# Side-chain requirements of a minibinder for an Acidobacteriota esterase

The site on this esterase from Acidobacteriota posed a mixed chemical problem. Aromatic and aliphatic side chains lay beside backbone groups and charges of both signs, so a binder had to cover nonpolar surface while compensating any polar groups it took out of water.

Target sequence, possibly a single domain: MNRILYLHGFASSPASSKARFFAQYLRDRGATVDIPDLAAGDFENLTLTSQLEVIERAAAGEPAVLIGSSMGGYLAAIYAQYHPEVARLILLAPAFCFARRWAERLGEKAMAEWRDAGTINVFHYGENRARSLAYSLFEDARQFPDYPDVRQPALIFHGKHDDIVPAQFSVEFAATHPNARLEIVDSGHELINVLDYMAPKVGEFLLTD

Starting 77-residue minibinder: SEHPAIAYLRELKERYPEEVREVFRKYRAWYEENGGRYVQALREALEGANPLVSDAVMHLVDQGVDLRPYLDELLAR

Structure prediction before any mutation:
């Protein structure tokens, strides 16, 4: 019945353990789950725009539920802002304020080096090796809002010990979006230790049609 | 064989030596003060850190890689 797109995180892949866990759980309950490769084979030239194009092609103009992790959660929110046919969202440690947080944490020197060299090396978790990443990711990301205007029902989980994306960004998002339900859980960025806690809540959320 | 992210962490050490040293200095201080809670000490040390460093360190932790044998190297000037 429900068509679900699972949107993986930055430098991850469709093979992520979180993606596979939710895909299995929801498929066992009758859902159709697709997990597009958001890099589309070109990680070096990745942008938020290129990932949104992959999402649009996977959605094919049809209603869908989006589940997004980290950067995939931020992309889900951006996509949903422009696509009212998205039925609802489940956001896992969503990476709101991506461009601002990246620039602040990387620092002025490293940002200038990235801009001047055109690329920076980042670790790709799906390929388990370093890859080049073009500065165009940052230039493109600056065009998107820190907190997308999501009007659909949203269920958000965020680890209270998240040292990659502090949970306060989800607290701020929820404070201005009454359609979002936020659960702060005893976990870190990956949410692995709370998968069994989250799964039935996700299932119930999908049943509220 | 050594996890590939260790080589990446060494690359980060070469590029951002003071930032990497600061993370592991904070780790050691917190670890010693709080009874040797390895993962918690790393999380405290990574608060506000360079995201490439924090992502690499936490990935290694998630993969079960113990960083303590590398501390002398990571703290070196």
């Amino acid at each position: 019945m429900n068509r679900i797109l699972y949107l993986h995180g930055f430098a991850s892949s469709p093979a992520s353990s979180k993606a596979r866990f939710f895909a299995q759980y929801l498929r066992d309950r009758g859902a159709t789950v697709d997990i597009p490769d958001l890099a589309a084979g070109d990680f070096e030239n990745l942008t938020l725009t290129s990932q949104l194009e992959v999402i649009e092609r996977a959605a094919a103009g049809e209603p869908a539920v989006l589940i997004g992790s980290s950067m995939g959660g931020y992309l889900a929110a951006i996509y949903a802002q422009y696509h009212p046919e998205v039925a609802r969202l489940i956001l896992l440690a969503p990476a709101f304020c991506f461009a601002r947080r990246w620039a602040e944490r990387l620092g002025e020197k490293a940002m200038a080096e990235w801009r001047d060299a055109g690329t920076i090396n980042v670790f790709h978790y799906g390929e388990n090796r370093a890859r080049s990443l073009a500065y165009s990711l940052f230039e493109d990301a600056r065009q998107f809002p820190d907190y997308p205007d999501v009007r659909q029902p949203a269920l958000i989980f965020h680890g209270k010990h998240d040292d990659i994306v502090p949970a306060q960004f989800s607290v701020e998002f929820a404070a201005t979006h009454p359609n979002a339900r936020l659960e702060i859980v005893d976990s870190g960025h990956e949410l692995i230790n709370v998968l069994d806690y989250m799964a039935p809540k996700v299932g119930e959320f999908l049943l509220t049609d | 064989s050594e996890h590939p992210a260790i080589a990446y962490l060494r690359e980060l050490k070469e590029r951002y030596p003071e930032e990497v040293r600061e993370v592991f200095r904070k780790y050691r201080a917190w670890y010693e003060e709080n009874g040797g809670r390895y993962v918690q000490a790393l999380r405290e040390a990574l608060e506000g850190a360079n995201p490439l460093v924090s992502d690499a360190v936490m990935h290694l932790v998630d993969q079960g890689v113990d960083l303590r044998p590398y501390l002398d190297e990571l703290l070196a000037r």

Nothing was assayed; all structures and effects on binding were computed. Each candidate was built from and compared with the current lead, initially the starting design.

## 1. p.Pro51Glu

Given p.Pro51Glu, the candidate was expected to bind about as well as the current lead, which was retained. In binder helix 4, proline had rested against target Arg105 and Leu106. Glutamate gained a salt bridge and a backbone hydrogen bond with Arg105 but left Leu106. Binder Ala49 and Leu52 also lost contacts, perhaps cancelling the gain.

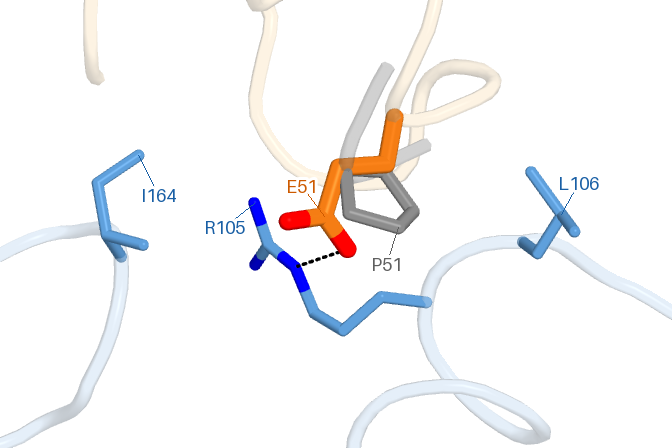
The p.Pro51Glu edit, with the old side chain gray, the new one orange, and target Arg105, Leu106 and Ile164 blue. In every panel, a dashed line is a polar contact in that particular model; the text follows the consensus of the predictions, so the two can differ.

## 2. p.Asn50Met

When p.Asn50Met was modeled, the complex was greatly stabilized, and this candidate became the current lead. The loop residue only grazed the target, near Leu106, before and after. Elsewhere, binder Asp55 gained a salt bridge to target Arg105, binder Tyr16 a hydrogen bond to target Glu113, and binder Arg43 contact with target Asp163, although other contacts lapsed. The benefit was therefore probably indirect.

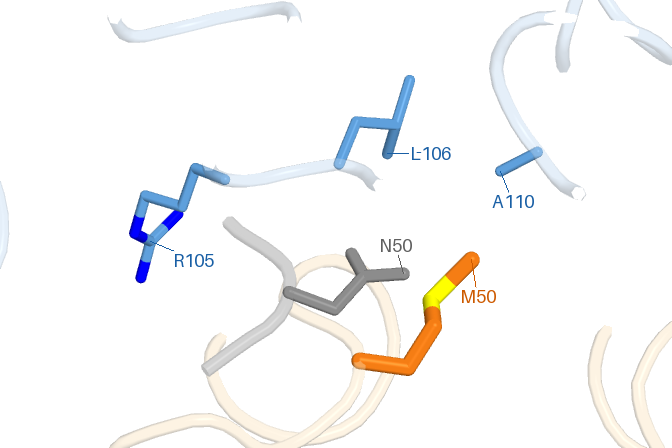
The p.Asn50Met edit beside target Arg105, Leu106 and Ala110.

## 3. p.Glu11Gln and p.Ala56Tyr

The binder carrying p.Glu11Gln and p.Ala56Tyr was predicted to bind far more weakly than the current lead. Glu11 in binder helix 1 had hydrogen-bonded to target Asn121, and the backbone of Ala56 in helix 4 to target Tyr125. The candidate could not be placed reliably, leaving the cause unresolved.

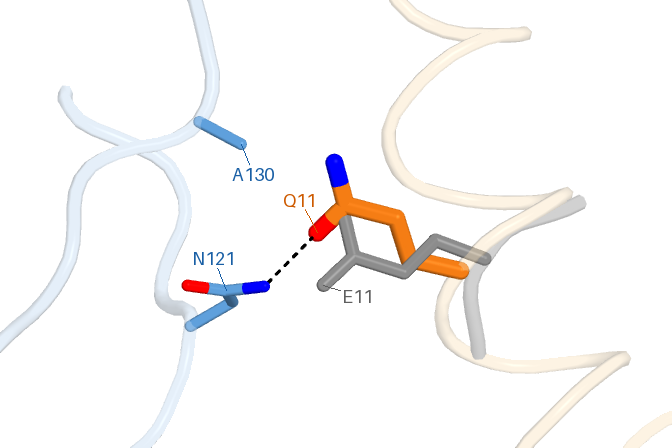
The p.Glu11Gln edit with target Asn121 and Ala130.

## 4. p.Tyr8Met and p.Arg15Glu

With p.Tyr8Met and p.Arg15Glu applied to helix 1, predicted binding went down. Binder Tyr8 had hydrogen-bonded to the backbone of target Asn121 and lain against Asn121, Val122, Phe123 and Ala130. Methionine kept part of this packing without the bond, the binder shifted, and its Glu11 left target Asn121. Position 15 went from marginal contact to none that persisted. This comparison did not separate the edits.

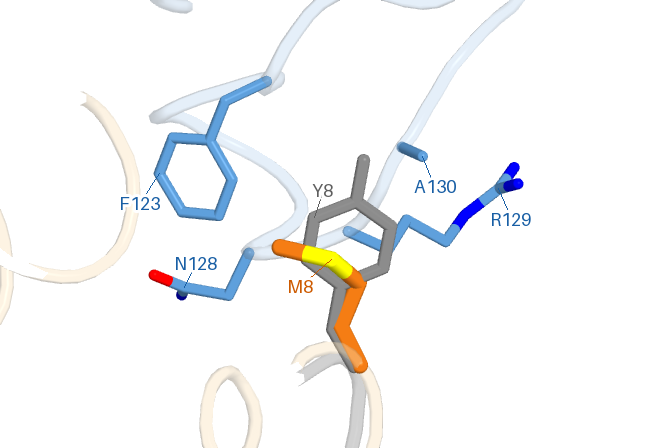
The p.Tyr8Met edit near target Phe123, Arg129 and Ala130, with the old binder superposed on the new pose.

## 5. p.Arg15Pro

Given p.Arg15Pro, the candidate was expected to fall far short of the current lead. Arginine had only brushed the target, and proline made no lasting contact, but binder Glu11 lost its hold on target Asn121. Proline, which lacks a backbone NH, may have distorted helix 1.

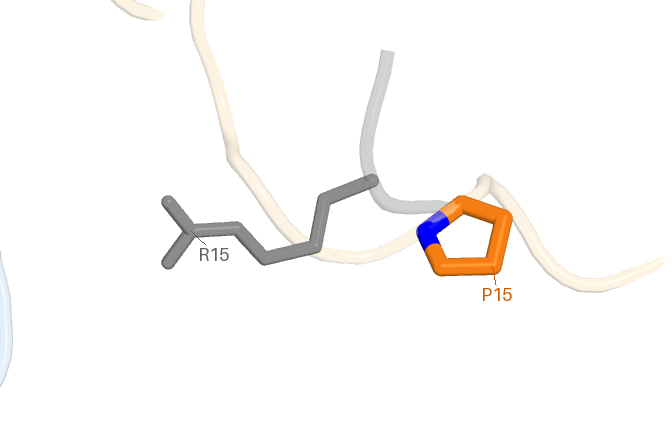
The p.Arg15Pro edit, with the old binder superposed on the new pose and no target residue close enough to draw.

## 6. p.Tyr8Met

When p.Tyr8Met was modeled alone, the complex was severely destabilized. No dependable binding geometry emerged. Methionine has neither a ring nor a hydroxyl, suggesting that tyrosine's packing on the target strands and its bond to target Asn121 helped anchor the binder.

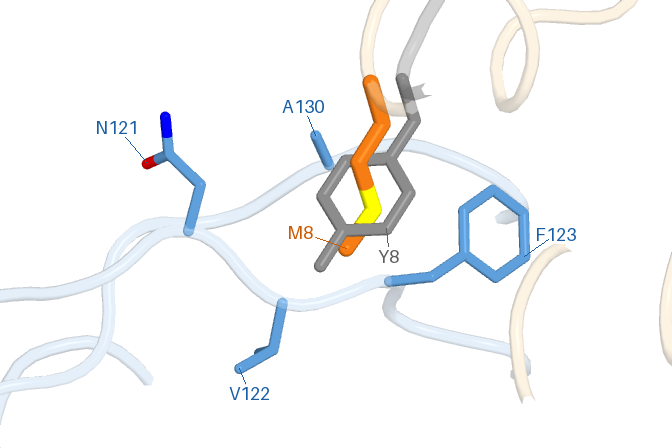
The p.Tyr8Met edit with target Asn121, Val122, Phe123 and Ala130.

## 7. p.Tyr8Leu and p.His59Asn

The binder carrying p.Tyr8Leu and p.His59Asn greatly underperformed the current lead in predicted binding. Besides replacing Tyr8, it removed the helix 4 ring that had touched target Tyr125. Its placement was uncertain, and neither edit could be blamed individually.

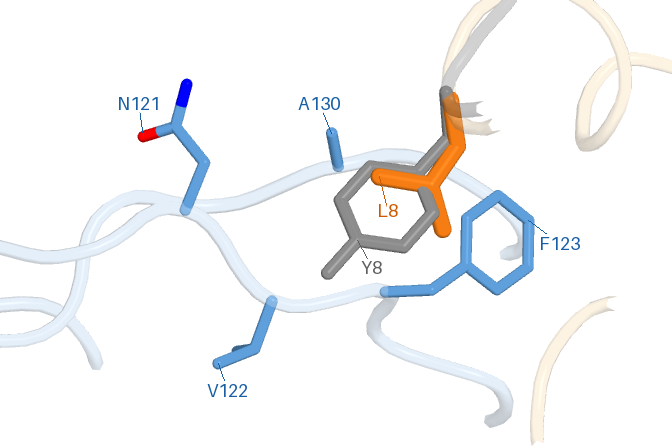
The p.Tyr8Leu edit near target Asn121, Val122 and Phe123, with the candidate superposed on the earlier pose.

## 8. p.Ala5Met

With p.Ala5Met applied, predicted binding went up, and the edit joined p.Asn50Met in the current lead. In helix 1, alanine had reached only target Phe123, whereas methionine also reached Tyr125. The longer, flexible side chain probably buried more of this aromatic patch.

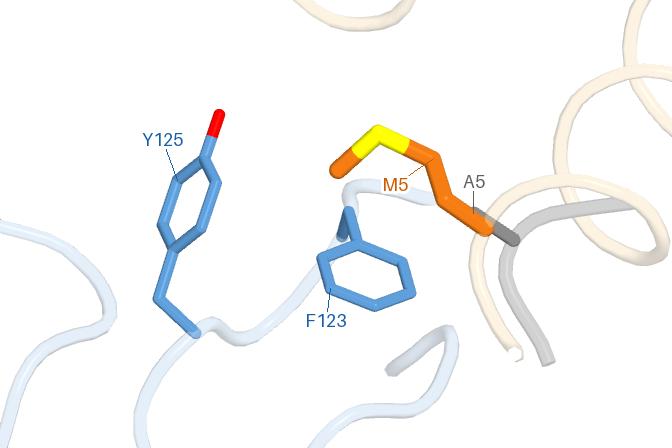
The p.Ala5Met edit beside target Phe123 and Tyr125.

## 9. p.Asp55Trp

Given p.Asp55Trp, the candidate was expected to bind less well than the current lead. In helix 4, tryptophan traded the salt bridge with target Arg105 for packing against Arg105 and Tyr125. Nearby contacts rearranged, and binder Met5 lost target Tyr125. The added bulk apparently did not repay these losses.

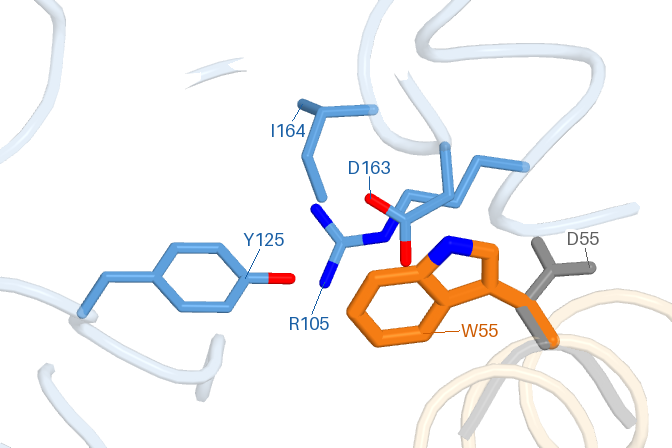
The p.Asp55Trp edit near target Arg105 and Tyr125, with the old binder superposed on the new pose.

## 10. p.Glu19Leu and p.Gln40Ala

When p.Glu19Leu and p.Gln40Ala were modeled, the complex was strongly destabilized. Glu19 in binder helix 2 had formed a salt bridge with target Lys109, while Gln40 in helix 3 had merely skimmed target His161. Neither replacement engaged the target steadily. The lost charge pair was a plausible cause, though not isolated here.

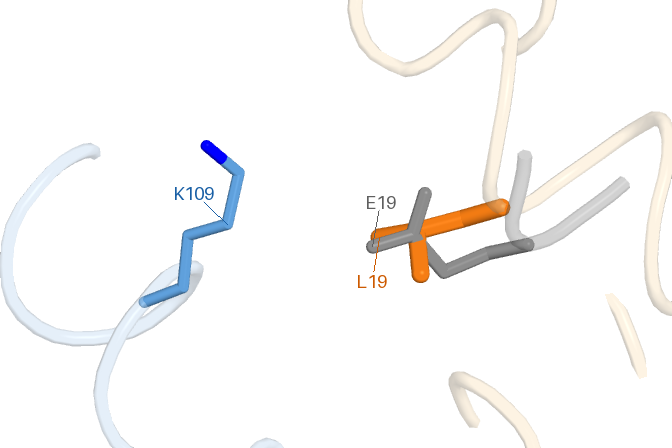
The p.Glu19Leu edit with target Lys109.

## 11. p.Arg43Asn and p.Asp55Ile

The binder carrying p.Arg43Asn and p.Asp55Ile fell far behind the current lead in predicted binding. In helix 3, Asn43 still touched target Asp163 but lacked arginine's salt bridge. Binder Ile55 met target Ile164 instead of pairing with Arg105. Either electrostatic loss could have contributed.

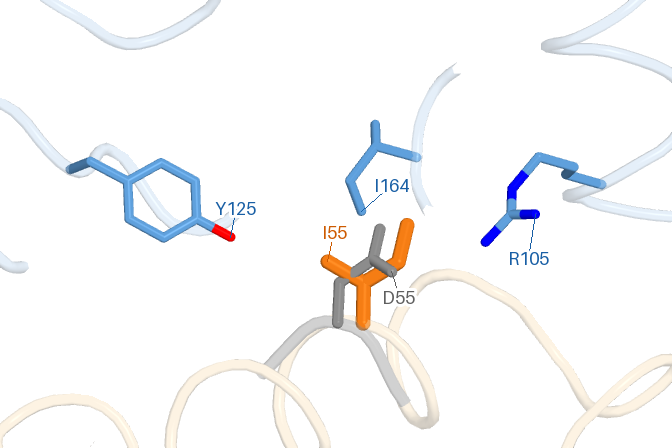
The p.Asp55Ile edit among target Arg105, Tyr125 and Ile164.

## 12. p.Met5Pro and p.Tyr16Lys

With p.Met5Pro and p.Tyr16Lys applied, predicted binding dropped sharply. Proline kept target Phe123 but lost Tyr125. At loop position 16, a salt bridge to target Glu113 replaced tyrosine's hydrogen bond and its packing against target Ala110. Binder Glu19 and Arg43 also lost their salt bridges, so the disturbance seemed to spread beyond the edited sites.

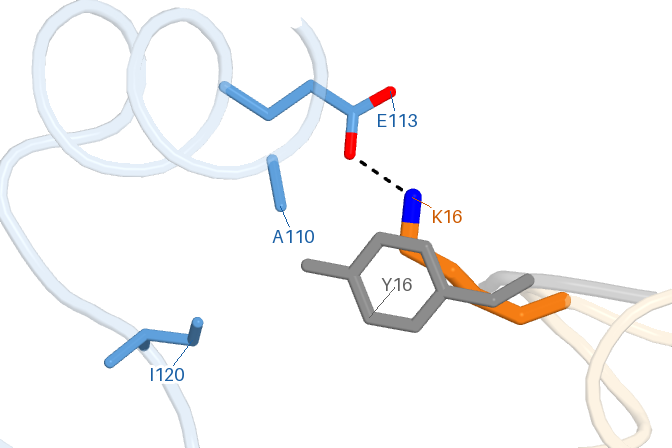
The p.Tyr16Lys edit with target Ala110, Glu113 and Ile120.

## 13. p.Arg15Asn and p.Asp55Tyr

Given p.Arg15Asn and p.Asp55Tyr, the candidate was expected to bind much more weakly than the current lead. In that lead, binder Arg15 formed a salt bridge with target Glu113, which asparagine gave up. Binder Tyr55 hydrogen-bonded to target Arg105 and touched Ile164, but carried no charge. Both edits thus removed ion pairs, and their shares remained unknown.

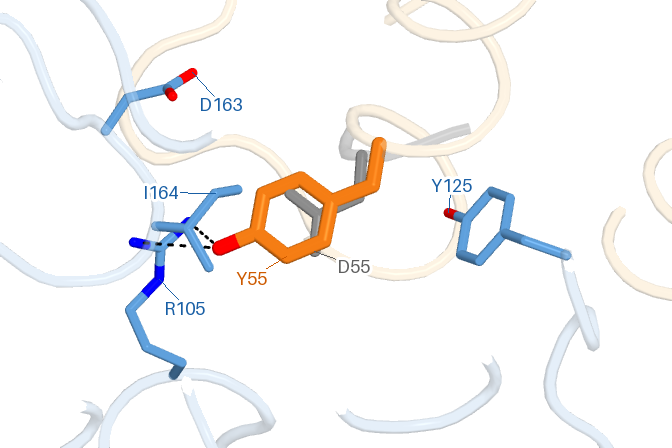
The p.Asp55Tyr edit among target Arg105, Tyr125, Asp163 and Ile164.

## 14. p.Pro4Thr

When p.Pro4Thr was modeled, the complex became far less stable. Early in helix 1, proline had nestled against target Phe123 and Asn128. Threonine kept the former contact and hydrogen-bonded to the latter's backbone, while binder Ser1 also gained a bond to target Asn128. These contacts did not explain the loss.

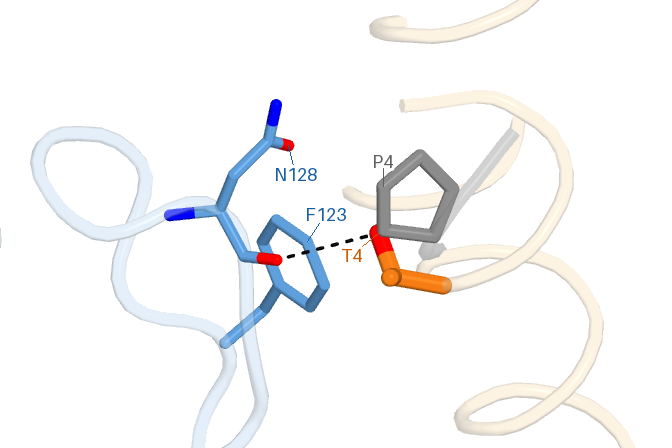
The p.Pro4Thr edit beside target Phe123 and Asn128.

## 15. p.Tyr8Val

The binder carrying p.Tyr8Val was predicted to underperform the current lead by a wide margin. Its position on the target could not be established. Like methionine and leucine, valine presumably could not reproduce tyrosine's broad packing and its bond to target Asn121.

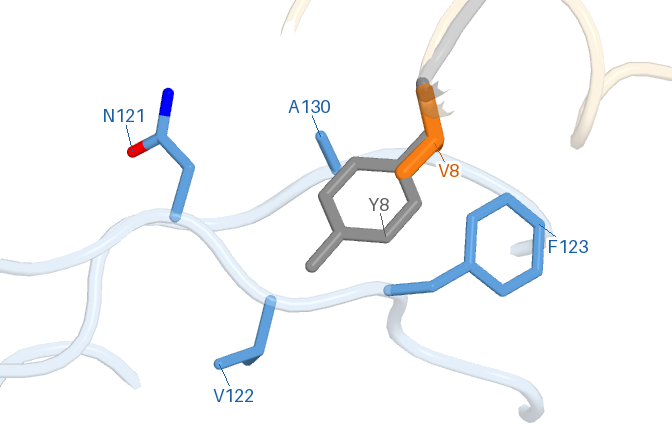
The p.Tyr8Val edit near target Asn121, Val122 and Phe123, with the candidate superposed on the earlier pose.

## 16. p.Glu19Arg

With p.Glu19Arg applied, predicted binding fell steeply. The salt bridge to target Lys109 gave way to neighboring positive charges, which probably repelled each other. Together with candidate 10, this pointed to a preference for an acid at binder position 19.

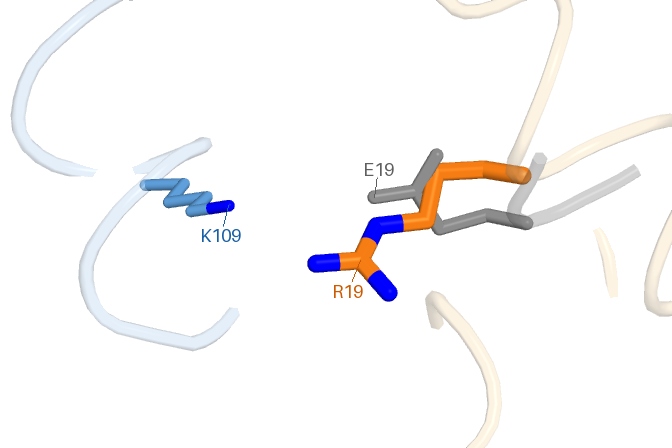
The p.Glu19Arg edit with target Lys109.

## 17. p.Glu11Gln and p.Pro51Tyr

Given p.Glu11Gln and p.Pro51Tyr, the candidate was expected to fall short of the current lead. Glutamine kept the hydrogen bond to target Asn121 but not the packing, and tyrosine exchanged target Leu106 for Ile164. New hydrogen bonds formed elsewhere, but binder Asp55 lost its salt bridge and binder Tyr16 its hydrogen bond. Either edit might have been responsible.

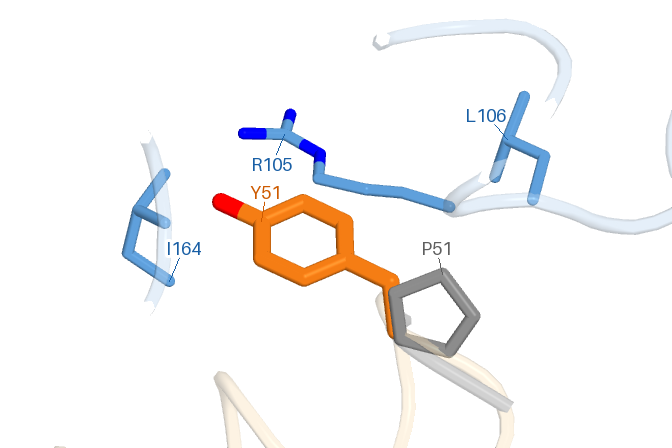
The p.Pro51Tyr edit among target Arg105, Leu106 and Ile164.

## 18. p.Val39Arg and p.Pro51Ala

When p.Val39Arg and p.Pro51Ala were modeled, the complex was stabilized, and both were kept. In helix 3, valine had made no persistent contact, whereas arginine formed a salt bridge with target Asp163. Alanine stayed against target Arg105 but released Leu106. The new ion pair offered a plausible explanation, although neither edit was tested alone.

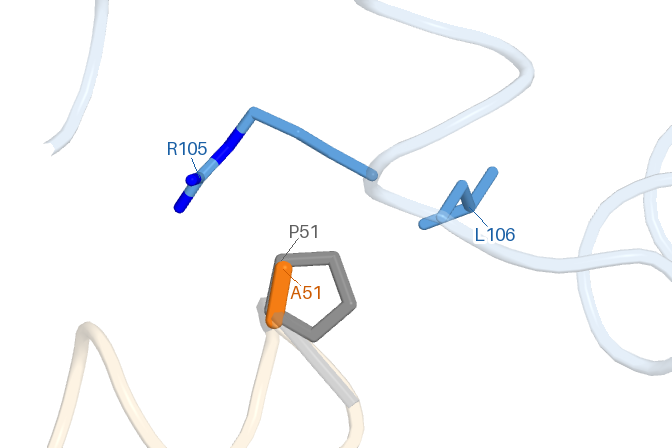
The p.Pro51Ala edit beside target Arg105 and Leu106.

## Final design and site preferences

Candidate 18 was the best overall. It carried p.Ala5Met, p.Val39Arg, p.Asn50Met and p.Pro51Ala, had a confidently modeled interface, and was predicted to bind far better than the starting design.

Final sequence: SEHPMIAYLRELKERYPEEVREVFRKYRAWYEENGGRYRQALREALEGAMALVSDAVMHLVDQGVDLRPYLDELLAR

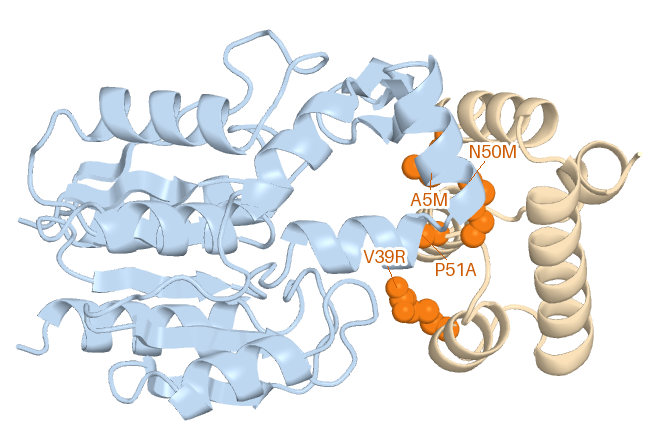
The final complex, with the target pale blue, the binder pale orange, and side chains that differ from the start as orange spheres.

The predictions favored a binder whose helix 1 fitted closely against the target stretch from Asn121 to Tyr125. On the binder, this meant Tyr8 for ring packing and a hydrogen bond to the target backbone, Pro4 and Met5 for nonpolar contact, and probably Glu11 as a polar partner. Methionine was also preferred to asparagine at loop position 50, despite little direct contact.

Around this patch, the predictions favored complementary charges: binder Glu19 opposite target Lys109, binder Asp55 opposite target Arg105, and binder Arg39 and Arg43 opposite target Asp163. Binder Arg15 and Tyr16 engaged target Glu113. Support for the Asp163 and Glu113 pairings came only from combined edits and was less certain.

The models disfavored aliphatic replacements for binder Tyr8, threonine at position 4, proline at 15, a positive charge at 19, and neutral bulk at 55. New contacts generally did not improve predicted binding when established salt bridges were lost along the way.